Ranked variants of a minibinder against a bacterial HPt domain-containing protein

Target, an HPt domain-containing protein from bacteria: MATRIVRVDPELKDLIPGFLNNRRQDALTIRAALAQEDMETVRILGHSMKGCGGGYGFNALSELGGILERGAQNRDSEAITNAVDELQAYLEQVEIIYD

Starting binder: SISSKMYEKMTEHAKYVPKNISKMNSKEVQVQLRITRGFVKMLKDELAQPSPQVVEAKAFLNDMQNMESYLEKVLARLLAEEQ

Structure prediction before any mutation:
């Protein structure tokens, strides 16, 4: 599930481009880690995304992070692949309103 | 190597700062900046040698360096307003 419009505290405006760029990089890193069966990297990055997404106002990122973390714990490659695909689509479509 | 518990603390910090920054005074921002710099140093030290954690440590370092730069700007603004 992806929510395309995200309302973010204007105080965070200077953080958001870097935050989103790092999440785009994380999606690529997670896909490469999965291809190498490196579940520990997927778990750590998934946990980080689960924890920090909500702090920035991106609840969808927190949800996807939880799926990635659990998928890594279960070594569920299909779940991880589907979540990364959804993550990349979300990051391409998200629109931010600073209010 | 950096423990899983320590990565969890970094994650909690990365959540806490953006949630609370609008309510912080300059002293509170200084505390958060010191904590952030501590994480930056820890991650740089990990990456200064061969590491089985290179991928995740680089990802965390990028986030913490962004936060460090941001907090420096906020602190400078708050201190200027107080002077």
């Amino acid at each position: 599930m992806a929510t395309r419009i995200v309302r973010v505290d204007p105080e965070l405006k200077d953080l958001i481009p870097g935050f989103l760029n790092n999440r785009r990089q994380d999606a690529l890193t997670i896909r490469a880690a999965l291809a190498q069966e490196d579940m520990e990297t997927v778990r750590i990055l998934g946990h980080s995304m689960k924890g920090c997404g909500g702090g920035y106002g991106f609840n969808a990122l927190s949800e996807l992070g939880g799926i990635l973390e659990r998928g890594a714990q279960n070594r569920d490659s299909e779940a991880i692949t589907n979540a990364v695909d959804e993550l990349q689509a979300y990051l391409e479509q998200v629109e931010i309103i600073y209010d | 190597s950096i423990s899983s518990k320590m990565y969890e603390k970094m994650t909690e910090h990365a959540k806490y700062v953006p949630k609370n920054i609008s309510k912080m005074n300059s002293k509170e921002v200084q505390v958060q900046l010191r904590i952030t710099r501590g994480f930056v140093k820890m991650l740089k030290d990990e990456l200064a040698q061969p590491s089985p954690q290179v991928v995740e440590a680089k990802a965390f370092l990028n986030d913490m360096q962004n936060m460090e730069s941001y907090l420096e700007k906020v602190l400078a603004r708050l201190l200027a307003e107080e002077q």

All structures and effects on binding described here are computed estimates, presumably reasonable, and none was measured.

1. The first design put asparagine in place of Lys19 and glutamine in place of Phe60 in the starting binder, the initial baseline. The predicted effect on binding was strongly unfavorable. Lys19, in helix 1, had only grazed target Gly55, whereas Phe60, in helix 3, had rested against target Ile44 and Ser48. Trading an aromatic ring for a polar amide may have cost nonpolar packing, but no reliable pose emerged and the two changes could not be judged separately. Both were dropped.

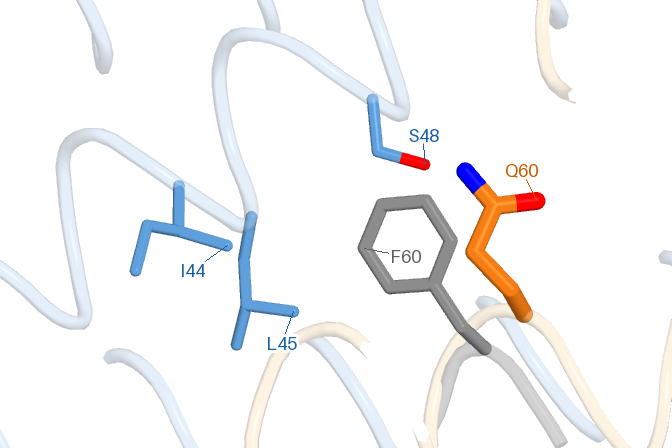
Glutamine (orange) in place of binder Phe60 (gray), with target Ile44, Leu45 and Ser48 in blue. The close-ups each come from a single predicted structure, whose polar contacts are dashed; only those that persist from model to model count as bonds in the text.

2. With tryptophan in place of Pro18, the design looked like a far worse binder than the baseline in the prediction. This helix 1 proline had nestled against target Leu12, Gly55 and Tyr56. The variant could not be placed reliably on the target, so the reason is an inference: the patch is largely nonpolar, but probably had too little room for an indole ring. Pro18 stayed.

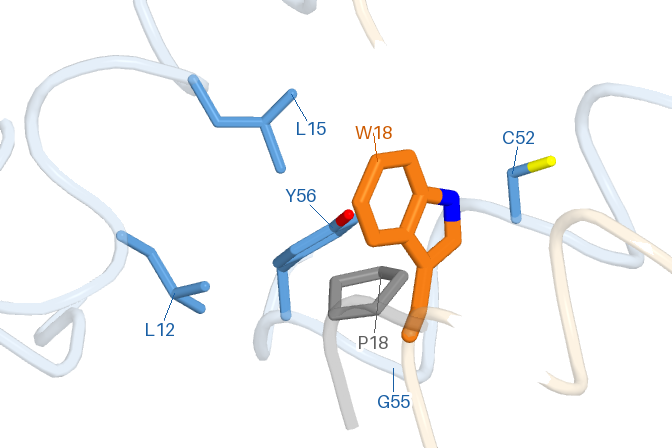
Tryptophan in place of binder Pro18, with target Leu12, Leu15, Cys52, Gly55 and Tyr56.

3. Tryptophan in place of Ala14, together with arginine in place of Tyr70, sent predicted binding sharply downward. Ala14, in helix 1, had lightly touched target Cys52 and Tyr56. Tyr70, in helix 3, had lain against target Leu15 and hydrogen-bonded to the backbone of target Glu11. Crowding at position 14 or a charge beside the leucine could each have been responsible, and there was no dependable pose to distinguish them. Neither change was kept.

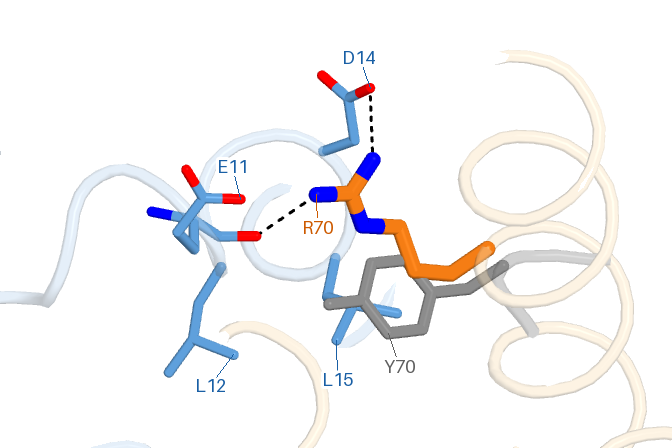
Arginine in place of binder Tyr70, with target Glu11, Leu12, Asp14 and Leu15.

4. Computationally, the design carrying alanine in place of Asn62 bound far more favorably than the baseline. The asparagine, in helix 3, had only brushed target Asn22, while the alanine hydrogen-bonded to it through its backbone. Elsewhere, binder Pro18 gained packing against target Leu15, binder Asn66 a hydrogen bond to that leucine's backbone, and binder Val55 packing against target Leu45. Binder Ser4, Tyr7 and Glu8 lost their respective contacts with target Arg43, Ile44 and His47. A small, helix-favoring side chain may have let helix 3 settle more closely. This design became the baseline.

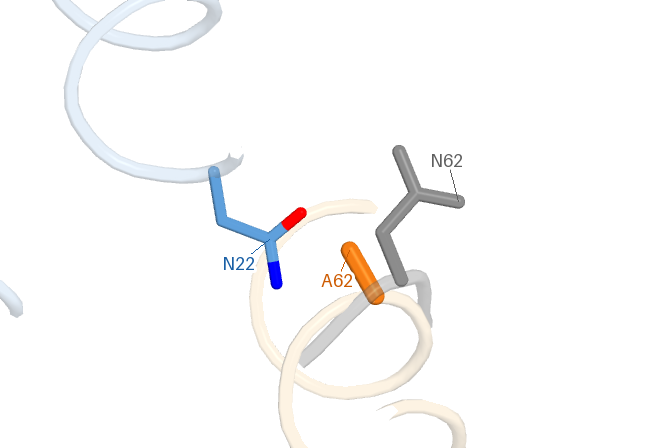
Alanine in place of binder Asn62, with target Asn22.

5. Leucine in place of Asp63 left the baseline as the better predicted binder by a wide margin. The aspartate, in helix 3, had made a hydrogen bond to target Asn22 and a salt bridge with target Arg23. Leucine can form neither, and it only skimmed those residues and target Phe19. It apparently offered too little packing to repay the lost polar contacts, and Asp63 was retained.

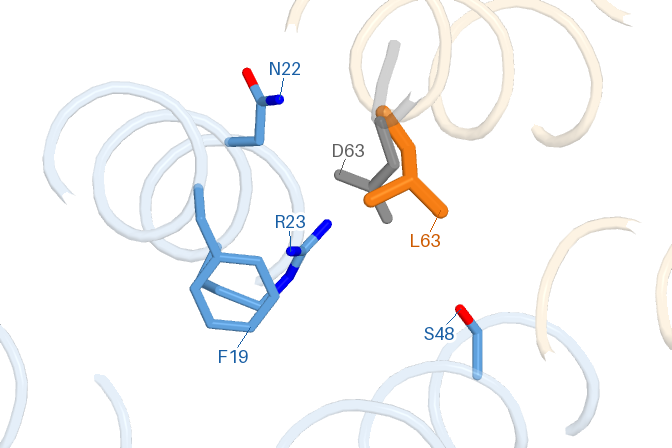
Leucine in place of binder Asp63, with target Phe19, Asn22, Arg23 and Ser48.

6. Taken as a pair, arginine in place of Asn66 and asparagine in place of Lys73 appeared to disfavor modelled binding heavily. Both positions lie in helix 3. Asn66 had hydrogen-bonded to the backbone of target Leu15 and sat against target Gly18, while Lys73 had leaned on target Asp14. A residue so near the target's main chain may have no space to grow into arginine, but the design gave no trustworthy pose and neither change was tried alone. The baseline stood.

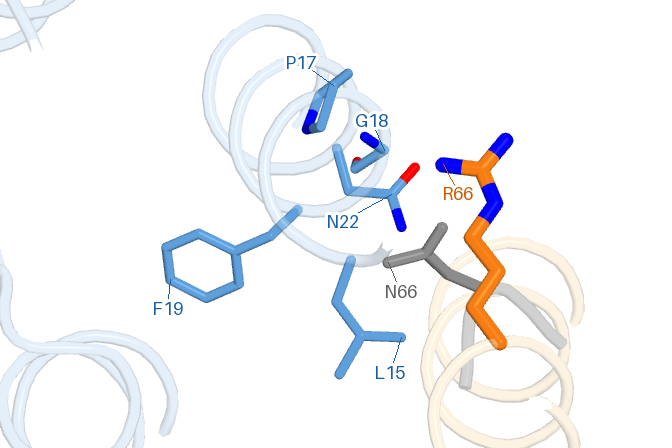
Arginine in place of binder Asn66, with target Leu15, Pro17, Gly18, Phe19 and Asn22.

7. For glutamate in place of Asp63, the computed effect on binding was unfavorable. Glutamate kept both the hydrogen bond to target Asn22 and the salt bridge with target Arg23, so the contacts did not explain the loss. Its longer, more flexible side chain may have fitted less comfortably. The penalty was smaller than for leucine, suggesting that both charge and reach mattered here. Asp63 again stayed.

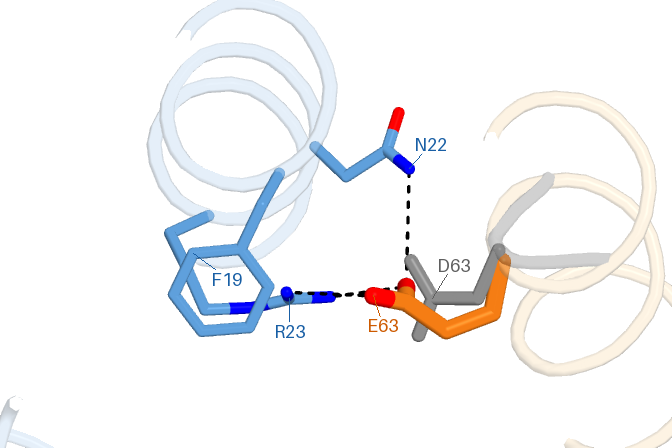
Glutamate in place of binder Asp63, with target Phe19, Asn22 and Arg23.

8. The design with glutamate in place of Lys5 and lysine in place of Val74 looked like a better binder than the baseline when modelled. Position 5, in helix 1, had no lasting contact with the target before or after. In helix 3, Val74 had scarcely reached target Glu11, whereas the longer, positively charged lysine formed a salt bridge with it. That bridge was a possible explanation, but the gain could be assigned only to the pair. Both changes entered the baseline.

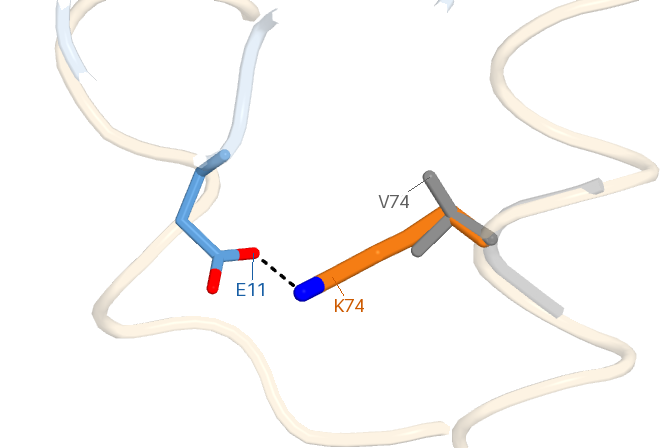
Lysine in place of binder Val74, with target Glu11.

9. Valine in place of Pro18 moved predicted binding upward. Proline had packed against target Leu12, Leu15 and Tyr56, and valine kept the contacts with Leu12 and Tyr56. Along the same helix, binder Glu8 gained a hydrogen bond to target His47, and binder Ala14 came to rest on target Tyr56. Valine is compact and nonpolar, and it restores the backbone NH that proline lacks, so it may have helped helix 1 sit better without tryptophan's bulk. It was carried forward.

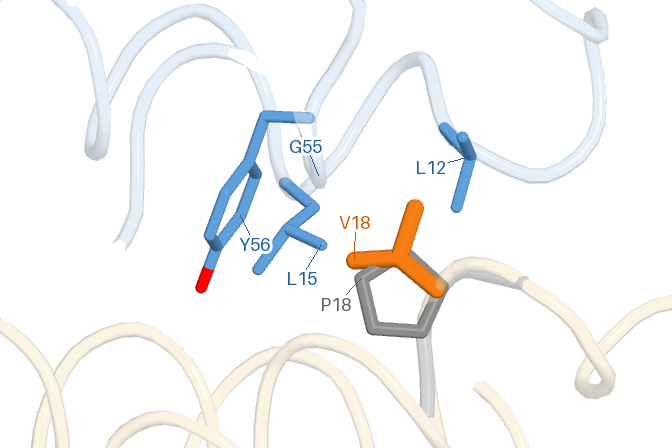
Valine in place of binder Pro18, with target Leu12, Leu15, Gly55 and Tyr56.

10. In the calculation, the design carrying serine in place of both Thr11 and Ala59 bound comparably to the baseline. In helix 1, position 11 lost its faint contact with target Gly51 and Cys52, and binder Lys15 lost a hydrogen bond to the backbone of that glycine. In helix 3, Ser59 hydrogen-bonded to target Asp26, where alanine had only grazed target Asp26 and Leu45. The gain and losses may have cancelled, or all may have been minor. Neither change was adopted.

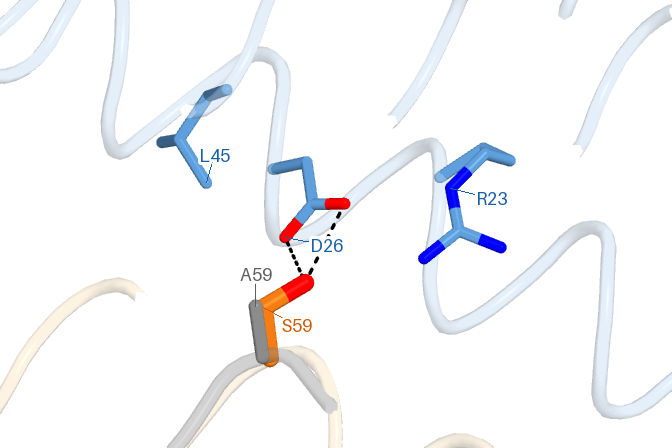
Serine in place of binder Ala59, with target Arg23, Asp26 and Leu45.

11. With valine back in place of Lys74, the baseline was roughly matched as a predicted binder. The lysine's salt bridge with target Glu11 disappeared, but binder Arg77 formed one instead, and binder Lys73 settled against target Asp14. Neighboring basic residues seemed able to compensate, which cautions against crediting Lys74 alone for the gain in design 8. The baseline kept its lysine.

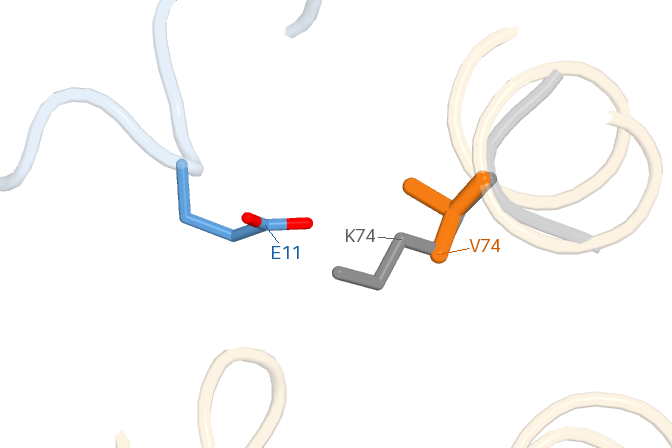
Valine in place of binder Lys74, with target Glu11.

12. Taken on its own, glutamate in place of Ala62 appeared neutral for predicted binding. The hydrogen bond to target Asn22 persisted, as a backbone contact can when the side chain changes. Since a larger, charged residue was tolerated, small size alone could not explain design 4. Alanine and glutamate both favor helices more than asparagine does, which may be the better explanation. Ala62 remained.

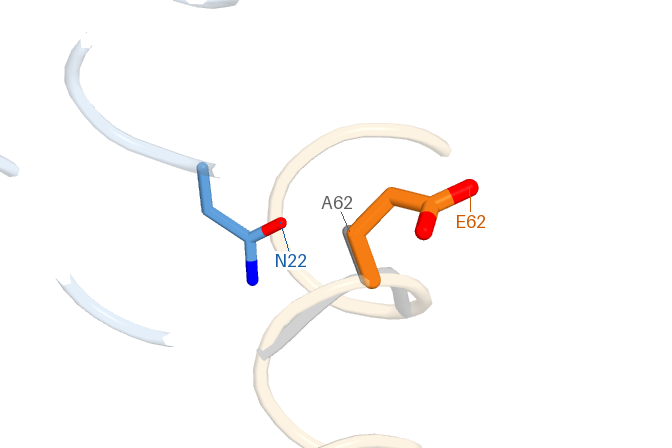
Glutamate in place of binder Ala62, with target Asn22.

13. For glutamine in place of Glu8, the predicted effect on binding was essentially nil. The helix 1 glutamate had hydrogen-bonded to target His47, while its uncharged counterpart made no persistent contact with the target. That bond therefore seemed to contribute little, as is common for polar contacts that compete with water. The baseline was unchanged.

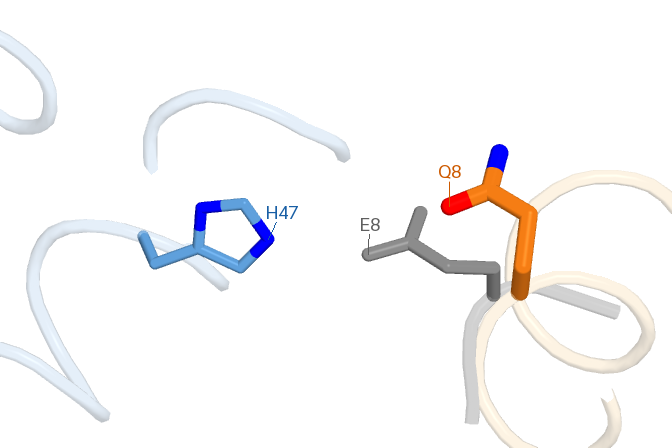
Glutamine in place of binder Glu8, with target His47.

14. The design with phenylalanine in place of Tyr70 and aspartate in place of Lys74 looked, as modelled, like neither a better nor a worse binder than the baseline. Phe70 preserved the ring's packing against target Leu12, Asp14 and Leu15 but lost the hydrogen bond to the backbone of target Glu11. Asp74 gave up the salt bridge with that glutamate and found no stable partner. Once more, binder Arg77 took over the bridge and binder Lys73 met target Asp14, perhaps cushioning the charge reversal. Neither change was kept.

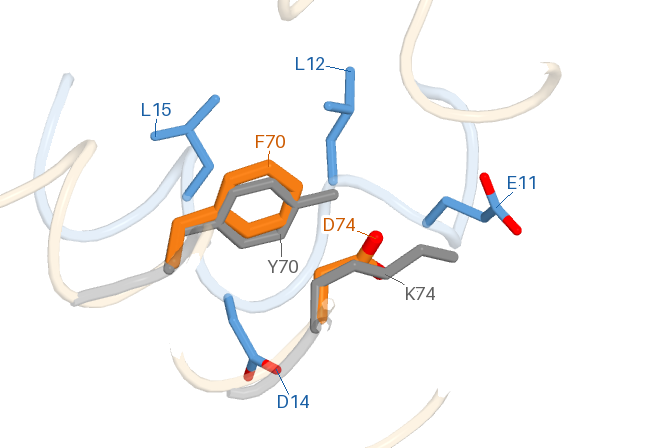
Phenylalanine in place of binder Tyr70 and aspartate in place of binder Lys74, with target Glu11, Leu12, Asp14 and Leu15.

15. Isoleucine in place of Val18 left predicted binding about level. The extra carbon added contact with target Leu15 to the existing packing against target Leu12 and Tyr56. Binder Lys73 also gained contact with target Asp14, while binder Glu8 lost its hydrogen bond to target His47. The site apparently accepted a slightly larger branched side chain without rewarding it, and Val18 stayed.

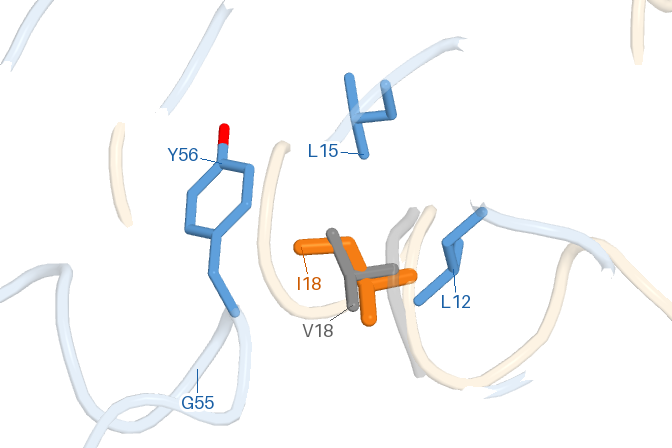
Isoleucine in place of binder Val18, with target Leu12, Leu15, Gly55 and Tyr56.

16. Computationally, the design carrying only phenylalanine in place of Tyr70 bound about as well as the baseline. Removing the hydroxyl eliminated the hydrogen bond to the backbone of target Glu11, but the ring still lay against target Leu12, Asp14 and Leu15, and binder Lys73 gained contact with that aspartate. In agreement with design 14, the ring seemed to matter more than its hydroxyl. Tyr70 was retained.

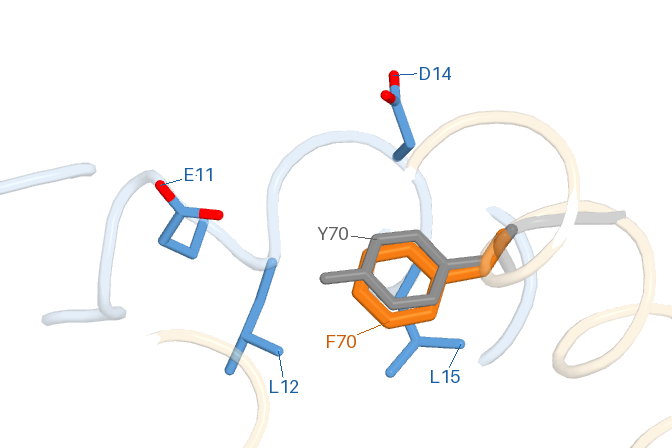
Phenylalanine in place of binder Tyr70, with target Glu11, Leu12, Asp14 and Leu15.

The best design overall was design 9, with glutamate in place of Lys5, valine in place of Pro18, alanine in place of Asn62 and lysine in place of Val74. It was predicted to bind far better than the starting binder, and its interface was modelled with confidence.

Final binder: SISSEMYEKMTEHAKYVVKNISKMNSKEVQVQLRITRGFVKMLKDELAQPSPQVVEAKAFLADMQNMESYLEKKLARLLAEEQ

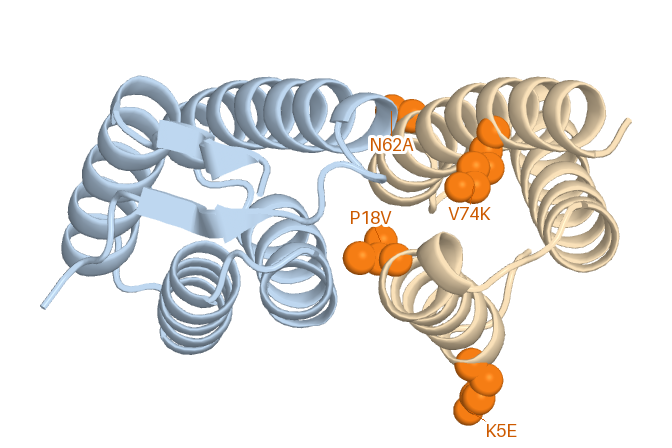
The whole final complex, with the target in pale blue, the binder in pale orange and the side chains that differ from the start as orange spheres.

Against this target, the predictions favor an interface carried by binder helices 1 and 3. In helix 1, they favor a compact, branched, nonpolar residue at position 18, valine or isoleucine, against target Leu12 and Tyr56. In helix 3, they favor aspartate at 63 to engage target Asn22 and Arg23, a helix-friendly residue such as alanine or glutamate at 62, and tyrosine or phenylalanine at 70 over target Leu12, Asp14 and Leu15. Target Glu11 can take its positive partner from either binder Lys74 or Arg77, and the hydrogen bond from binder Glu8 appears dispensable. Binder Val55, Glu56 and Met67 add packing against target Leu45, Ile44 and Leu15, respectively, though they were never varied.

The predictions disfavor proline and especially tryptophan at binder position 18, asparagine at 62, and glutamate and especially leucine at 63. More tentatively, because each was tried only alongside another change, they argue against tryptophan at 14, glutamine at 60, and arginine at 66 or 70.